# Reshaping a nanobody interface with ThiamineS protein

The starting design was a nanobody that lay across a helical face of the ThiamineS protein from Eubacteriales. Its CDR1 loop met an acidic patch, while CDR3 stretched over nonpolar side chains toward a neighboring target loop. All structures and outcomes here are computed predictions, untested by experiment.

Target sequence: MDKPDRIRVFIRYLGVVRLLSGRRGDILEFSQPVTVARVLQHLEELLPDPVFKEVDRQTLVLSPEPGAPGMALRIPDDQDKMVHNGNCLTVVTPVTGG

Starting nanobody: QVQLVESGGGLVQAGDSLTLSCAASGRTLSLYNMGWFRQHPGKEREFVASISSSGGSTYYADSVKGRFTISRDDVKNMVYLQMNSLKPEDTAVYYCAALWKLLSPSSIKYYRYWGQGTQVTVSS

Computed backbone of the complex, before any changes:
Amino acid sequence: MDKPDRIRVFIRYLGVVRLLSGRRGDILEFSQPVTVARVLQHLEELLPDPVFKEVDRQTLVLSPEPGAPGMALRIPDDQDKMVHNGNCLTVVTPVTGG
Amino acid sequence: QVQLVESGGGLVQAGDSLTLSCAASGRTLSLYNMGWFRQHPGKEREFVASISSSGGSTYYADSVKGRFTISRDDVKNMVYLQMNSLKPEDTAVYYCAALWKLLSPSSIKYYRYWGQGTQVTVSS
Repeated sequence: MDKPDRIRVFIRYLGVVRLLSGRRGDILEFSQPVTVARVLQHLEELLPDPVFKEVDRQTLVLSPEPGAPGMALRIPDDQDKMVHNGNCLTVVTPVTGG
Repeated sequence: QVQLVESGGGLVQAGDSLTLSCAASGRTLSLYNMGWFRQHPGKEREFVASISSSGGSTYYADSVKGRFTISRDDVKNMVYLQMNSLKPEDTAVYYCAALWKLLSPSSIKYYRYWGQGTQVTVSS
């Protein structure tokens, strides 16, 4: 086989991380499907320390594509869940209830 | 992004103590769970000890429990392994490693940053 299939994973920032990073999202490319943990490790490389340290306070939503309904991930429980071509990980600031 | 450098290894006699140090640069250690691993000649790396990013949780392999103590100093960006009552079977290359604080430390495959290793040799 000549070359491995490449996958694209879309990242969306909504809320605090969008404000701090100044970006609406990122696109990551991998040579093969990867786990949620691997995607998060790439965010570590993309985001400056002050922004990345806010990620642990955000809700992580995995969806089949950008803008589609998704499921909230529970880390570390879901860290080995596979991410496929076209999937979107949304980093969103949760609504805190009184 | 995190560079780890171990030091403090050497040749000692059985029963001696050593302190290994791991200096981190690039990012603050407060983002990471930290671990020490070791590799005996011809074997795969094995878990020795880990400490949570908060410093509140420490874990040890049975073979070192009661003899080794892991600690961290996030102000100095240092992690330490105090090794007491050393035995010849502790002879190995010791590695410091880092894992983002939200990931489970049980998965060696996700420790992304590793030092070069420091040799500890315990003669009888």

Residues are numbered sequentially along each chain. Each candidate was compared with the parent sequence, meaning the best design up to that point, and every substitution was in the binder.

## Lys101→Phe + Leu102→His + Leu103→Thr

Lys101 formed a salt bridge with target Asp56, Leu102 rested against the same aspartate, and Leu103 lay against target Ala37, Gln41 and Gln79. With all three replaced, the binder was predicted to bind far less avidly. No reliable pose emerged. Losing a charge pair and nonpolar packing together may have been responsible.

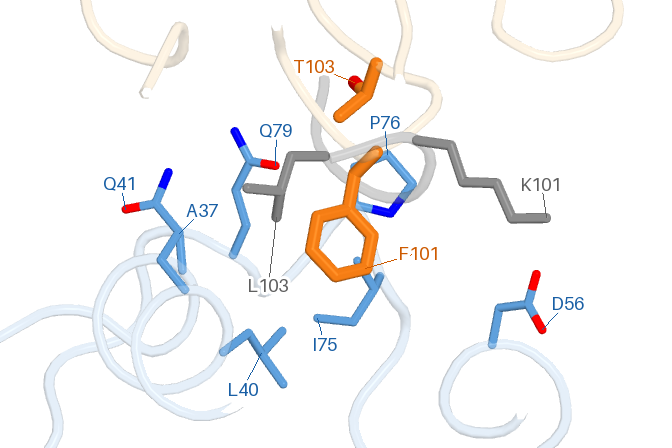
Leu103→Thr and Lys101→Phe overlaid on the parent's pose, with old side chains gray, new ones orange and target residues, including Ala37, Gln41, Asp56 and Gln79, blue. In every panel, a dashed line is a polar contact in that particular model; only those that persist from model to model count as bonds in the text.

## Trp100→Ser

Trp100 packed against target Leu40, Phe52 and Val55. Swapping in serine gave a stronger predicted binder, which became the parent sequence. Ser100 only grazed the target, but binder Leu102 now reached target Phe52, Ser107 hydrogen-bonded to target Gln79, and Tyr110 packed against target Gln41. Removing the bulky ring probably let the rest of CDR3 settle.

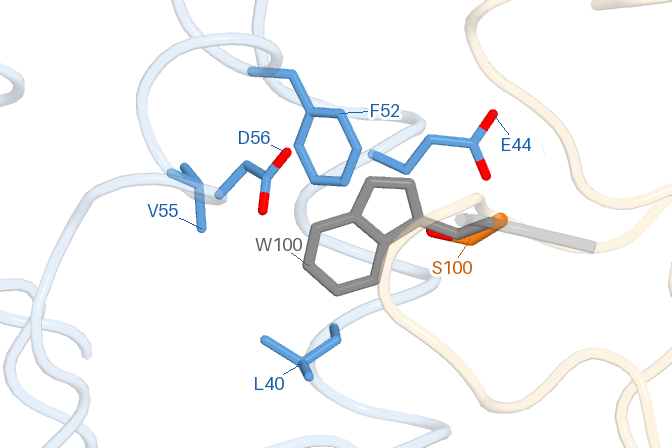
Trp100→Ser beside target Leu40, Glu44, Phe52 and Val55.

## Lys101→Asn + Arg112→His

Lys101 and Arg112 formed salt bridges with target Asp56 and Glu45, respectively. According to the structural model, replacing them greatly decreased binding. Asn101 merely brushed target Phe52, while His112 hydrogen-bonded to target Gln41 and Glu45. These contacts apparently could not make up for the lost charge pairing.

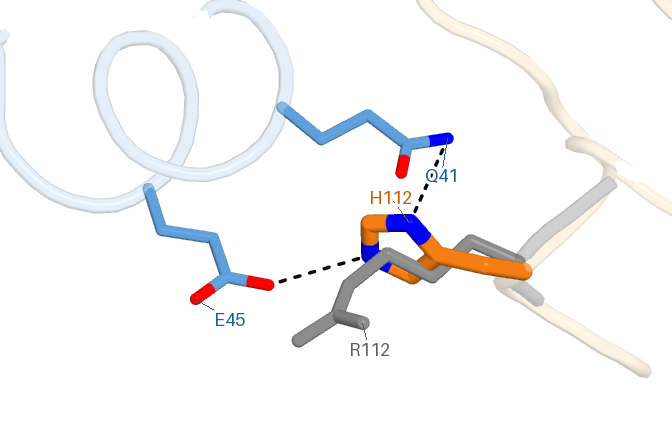
Arg112→His beside target Gln41 and Glu45.

## Ser104→Asn + Lys109→Gln

Ser104 lay against target Pro76 and made a backbone hydrogen bond to target Gln79, while Lys109 paired with target Asp80. With both substitutions, the binder was expected to bind more avidly, and both were carried forward.

Asn104 kept the serine's contacts. Gln109 traded the salt bridge for a backbone hydrogen bond to target Arg38, and binder Arg27 gained one to the backbone of target Leu47. The binder may have seated better overall, though neither substitution can be credited alone.

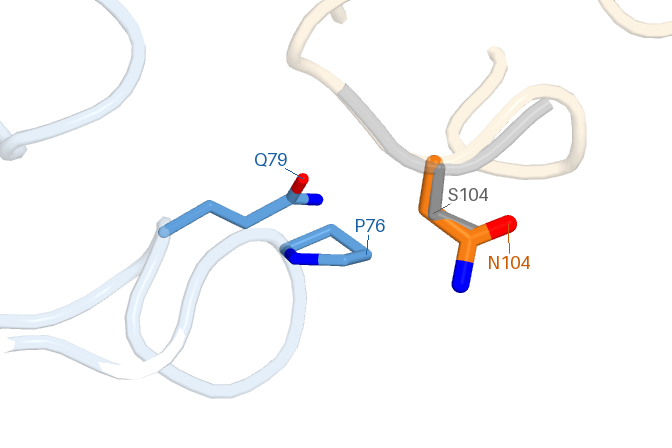
Ser104→Asn beside target Pro76 and Gln79.

## Ser54→Thr

Ser54, in CDR2, had no lasting contact with the target. Swapping in threonine left predicted binding about the same, and the parent sequence was retained. Thr54 made no lasting contact either, so its extra methyl group presumably had nothing to act on.

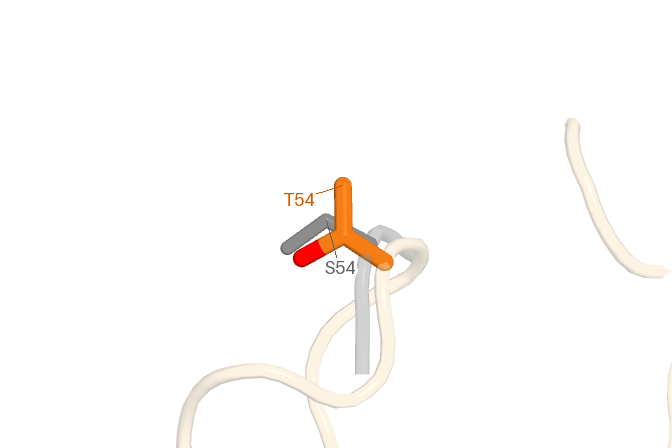
Ser54→Thr, with no target residue near enough to draw.

## Lys101→Arg + Ser107→Ala + Arg112→Gln

Lys101 paired with target Asp56, Ser107 hydrogen-bonded to target Gln79, and Arg112 paired with target Glu45. In the model, these substitutions decreased binding. Arg101 preserved its salt bridge, and Gln112 hydrogen-bonded to target Gln41 and Glu45. However, Ala107 lacked the bonding hydroxyl, and binder Arg27 lost its bond to target Leu47. Those losses may have contributed.

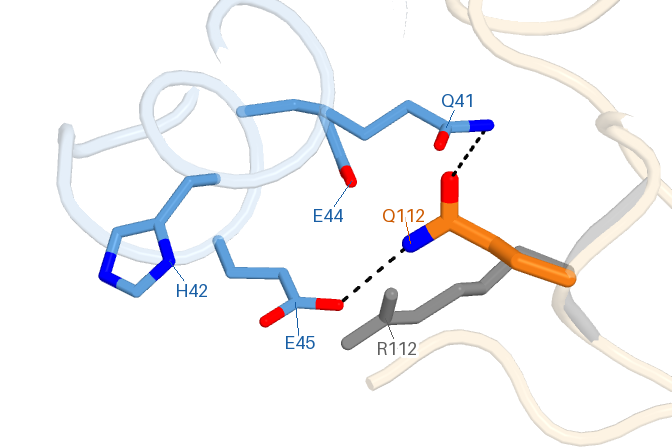
Arg112→Gln beside target Gln41, His42, Glu44 and Glu45.

## Thr28→Ser + Leu99→Ile + Arg112→Asn

Thr28 in CDR1 grazed target Asp49, Leu99 in CDR3 grazed target Gln41, and Arg112 still paired with target Glu45. With these substitutions, the binder was predicted to bind more avidly and became the parent sequence.

None of the new side chains made more than a glancing contact, although binder Tyr110 gained packing against target Gln79. The contacts do not readily explain the improvement, but the salt bridge at position 112 appeared dispensable.

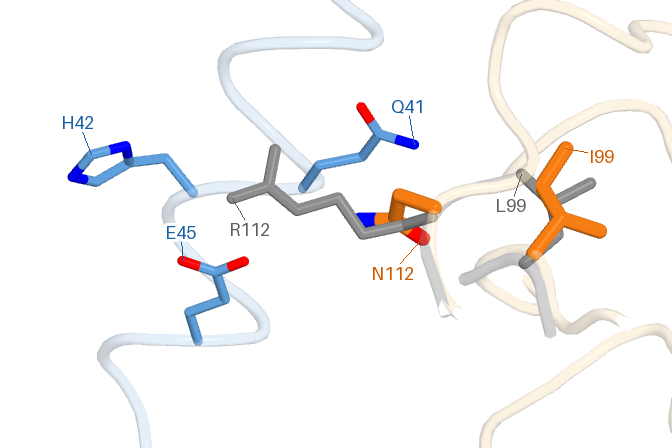
Arg112→Asn and Leu99→Ile near target Gln41, His42 and Glu45.

## Leu102→Arg

Leu102 nestled against target Leu40, Phe52 and Asp56. Swapping in arginine produced a weaker predicted binder. Arg102 hydrogen-bonded to the target backbone at Val55, Asp56 and Gln58, but its packing moved from target Leu40 and Phe52 to Leu60 and Ile75. Binder Leu31 and Tyr113 also lost packing. The new bonds probably did not repay leaving the hydrophobic patch.

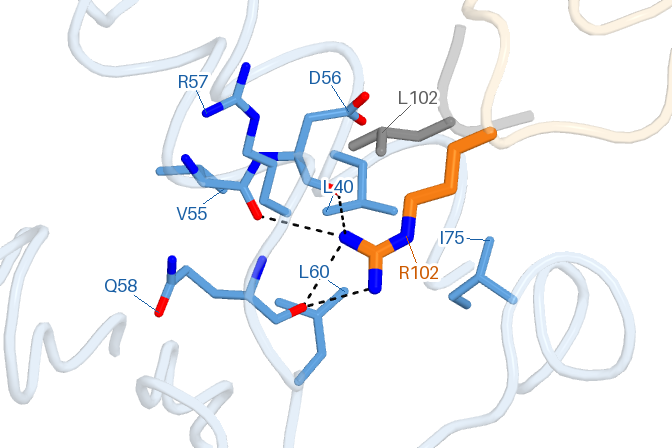
Leu102→Arg among target Leu40, Val55, Asp56, Gln58, Leu60 and Ile75.

## Leu31→Phe + Leu102→Glu + Tyr110→Arg

Leu31 touched target Asp49 and Lys53, and Leu102 covered the hydrophobic patch. Tyr110 hydrogen-bonded to target Thr35 and Asp80 while lying against target Ala37, Arg38, Gln41 and Gln79. According to the model, replacing all three sharply decreased binding. The candidate had no dependable pose, plausibly because charged groups now occupied sites suited to leucine and an aromatic ring.

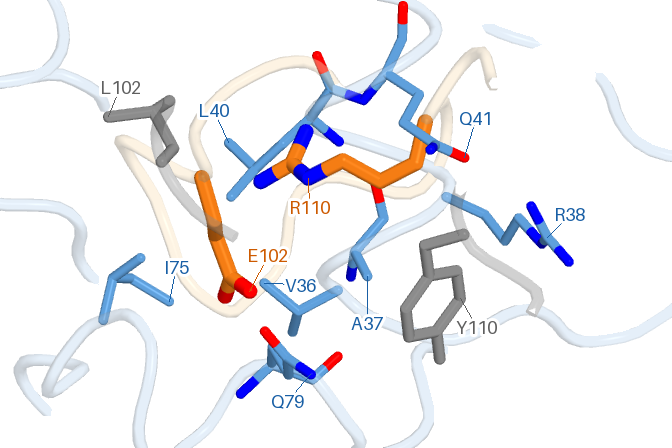
Tyr110→Arg and Leu102→Glu overlaid on the parent's pose near target Ala37, Arg38, Leu40 and Gln41.

## Tyr32→Thr + Lys101→His

Tyr32 in CDR1 packed against and hydrogen-bonded to target Glu44, while Lys101 paired with target Asp56. With this pair substituted, the binder was expected to bind far less avidly. Its placement was uncertain. Threonine has a shorter reach and histidine is mostly neutral, so both acidic residues may have lost a partner.

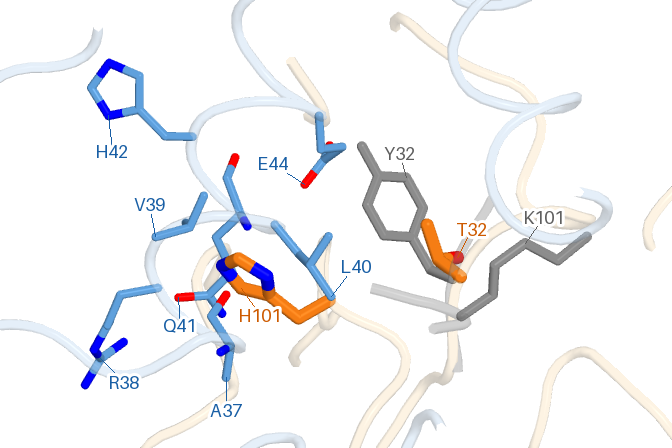
Lys101→His and Tyr32→Thr overlaid on the parent's pose near target Leu40, Gln41 and Glu44.

## Leu103→Ala

Leu103 sat against target Ala37, Gln41 and Gln79. Swapping in alanine alone gave a far weaker predicted binder, with no trustworthy pose. A methyl group probably could not fill the space that leucine had occupied. Even polar residues such as glutamine offer methylene groups for a nonpolar side chain to lean on.

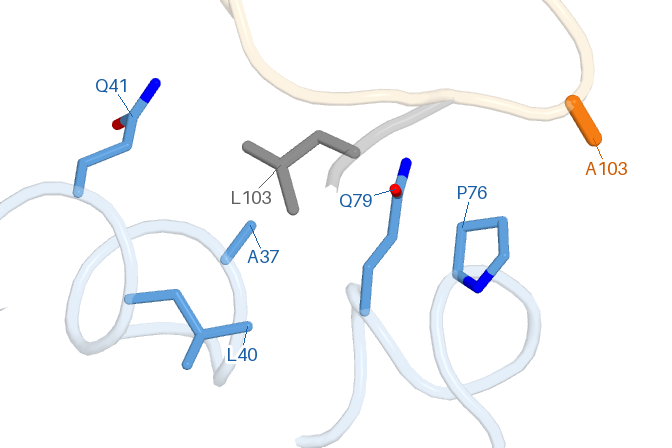
Leu103→Ala overlaid on the parent's pose near target Ala37, Gln41 and Gln79.

## Leu31→Tyr + Tyr110→Thr + Asn112→Tyr

Leu31 rested on target Asp49 and Lys53, Tyr110 bridged target Thr35 and Asp80, and Asn112 skimmed target Gln41 and Glu45. In the model, this combination greatly decreased binding. No new contacts could be assigned with confidence. Loss of the ring at position 110 is a plausible cause, although either new tyrosine might also have interfered.

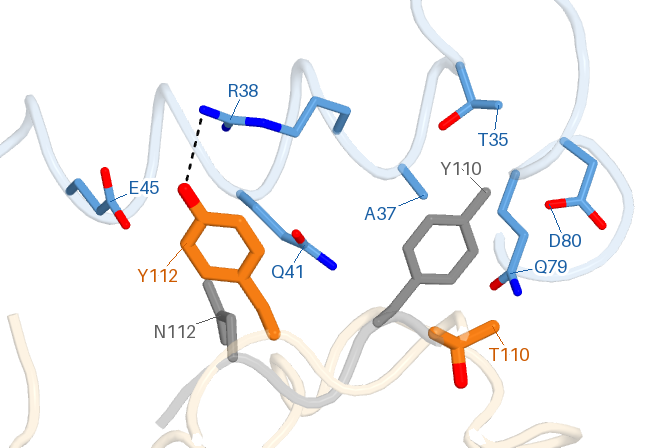
Tyr110→Thr and Asn112→Tyr near target Thr35, Arg38, Gln41, Glu45 and Asp80.

## Ser107→Asp + Tyr113→Trp

Ser107 hydrogen-bonded to target Gln79, and Tyr113 both bonded to and packed against target Glu44. With these substitutions, the binder was predicted to bind much less avidly. Asp107 kept the hydrogen bond but brought a negative charge close to target Asp80, while Trp113 lost hold of target Glu44. Repulsion and lost contact may both have mattered.

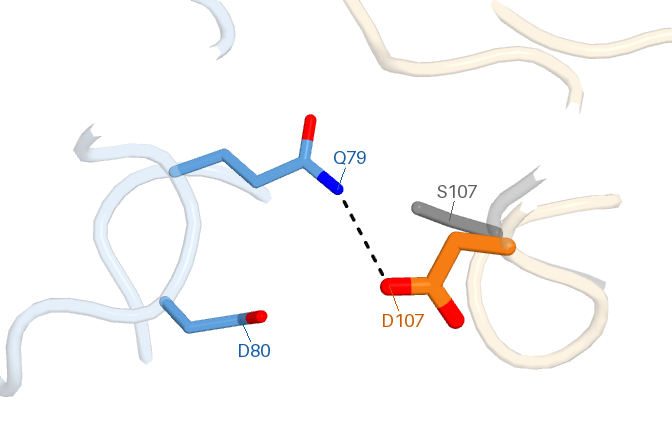
Ser107→Asp beside target Gln79 and Asp80.

## Arg27→Lys + Asn104→Leu

Arg27 in CDR1 formed salt bridges with target Glu44 and Asp49, and Asn104 contacted target Pro76 and Gln79. Swapping in lysine and leucine left predicted binding much like that of the parent sequence, which was retained. Lys27 preserved the salt bridges, and Leu104 kept the packing and backbone hydrogen bond. Neither role seemed to require one particular side chain.

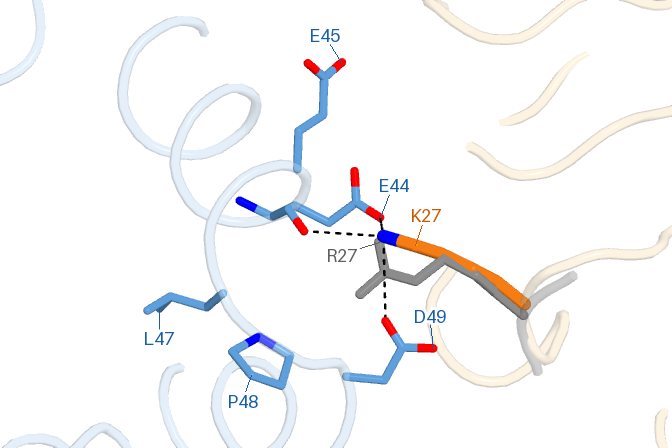
Arg27→Lys beside target Glu44, Leu47 and Asp49.

## Lys101→Asn + Asn104→Met + Tyr110→Gln

Lys101 paired with target Asp56, Asn104 lay on target Pro76, and Tyr110 occupied the site between target Thr35 and Asp80. According to the model, replacing them decreased binding severely. No convincing pose remained. Since position 104 had accepted varied side chains, the missing charge and aromatic ring were the likelier causes.

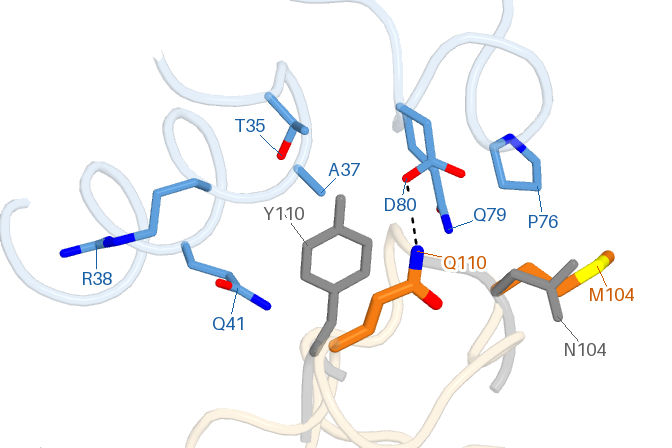
Tyr110→Gln and Asn104→Met near target Thr35, Arg38, Pro76, Gln79 and Asp80.

## Ser28→Glu + Ser100→Val + Tyr110→Phe

Ser28 and Ser100 lightly touched target Asp49 and Phe52, respectively, while Tyr110 hydrogen-bonded to target Thr35 and Asp80. With all three changed, the binder was expected to bind less avidly.

Glu28 gained a salt bridge to target Lys53 but sat near the like charge of target Asp49. Val100 added packing against target Gln41, Glu44 and Phe52. Phe110 lacked the hydroxyl's bonds, and binder Gln109 lost its bond to target Arg38. The lost bonds and repulsion may have outweighed the gains.

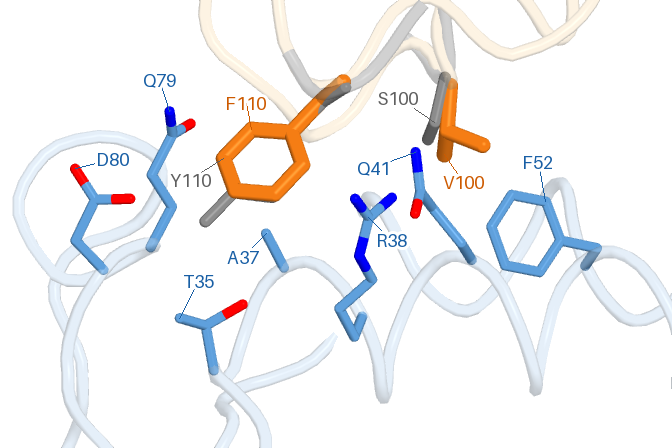
Tyr110→Phe and Ser100→Val near target Thr35, Arg38, Gln41, Phe52 and Asp80.

## Leu102→Val + Gln109→Glu

Leu102 packed against target Leu40, Phe52 and Asp56, and Gln109 made a backbone hydrogen bond to target Arg38. Swapping in valine and glutamate yielded a far weaker predicted binder. Those contacts survived, but Glu109 lay near target Asp80 and binder Tyr113 lost packing against target Glu44. Charge repulsion was a likely factor, although the shorter valine may also have fitted less snugly.

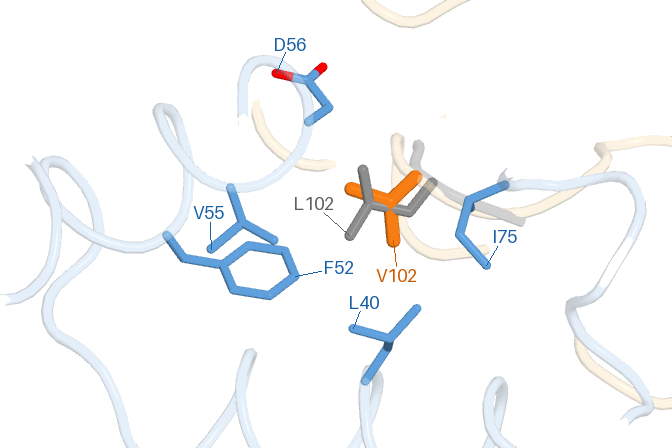
Leu102→Val beside target Leu40, Phe52 and Asp56.

## Ser107→His

Ser107 offered its small hydroxyl group to target Gln79. In the model, histidine at this position greatly decreased binding. His107 held no steady contact with the target, suggesting that its larger ring could not adopt the serine's hydrogen-bonding geometry.

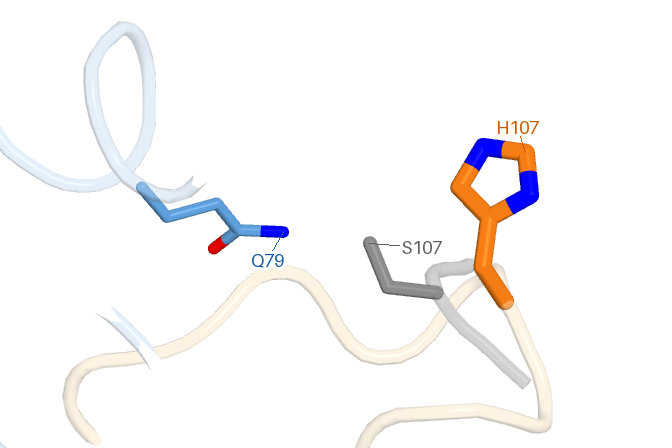
Ser107→His near target Gln79.

## The resulting design

The best design carried Thr28→Ser + Leu99→Ile + Trp100→Ser + Ser104→Asn + Lys109→Gln + Arg112→Asn. It was predicted to bind far better than the starting nanobody, with a confidently modelled interface.

Final nanobody: QVQLVESGGGLVQAGDSLTLSCAASGRSLSLYNMGWFRQHPGKEREFVASISSSGGSTYYADSVKGRFTISRDDVKNMVYLQMNSLKPEDTAVYYCAAISKLLNPSSIQYYNYWGQGTQVTVSS

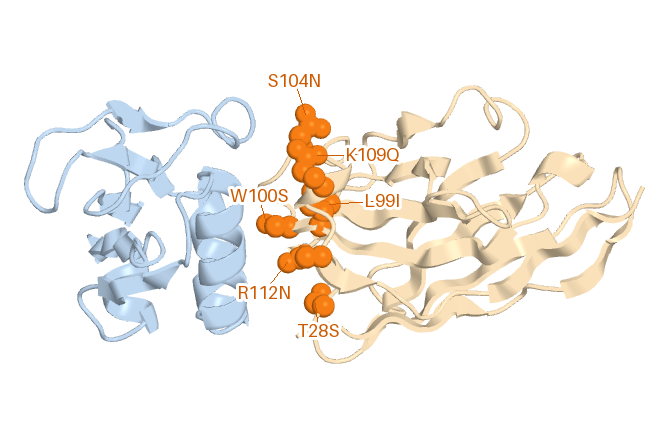
The final complex, with the target pale blue, the binder pale orange and side chains that differ from the start as orange spheres.

## What the predictions favor against this target

The predictions favor a CDR3 built around Leu102 on target Leu40 and Phe52, Leu103 against target Ala37, Gln41 and Gln79, and a small hydrogen-bonding Ser107 beside target Gln79. Single substitutions supported each of these. Evidence from combined substitutions also favors Tyr110, whose hydroxyl reaches target Thr35 and Asp80, and a positive residue at 101 facing target Asp56.

At the acidic patch, the favored binder offers arginine or lysine at position 27 to target Glu44 and Asp49, with Tyr32 and Tyr113 bonding to that glutamate. Position 100 fares better with serine than with tryptophan, positions 54 and 104 appear tolerant, and neutral amides serve at 109 and 112.

The predictions argue against shrinking Leu103, placing a charge at 102, enlarging Ser107, or putting acidic residues at 107 or 109 near target Asp80. They also caution against adding hydrogen bonds or salt bridges at the expense of existing packing.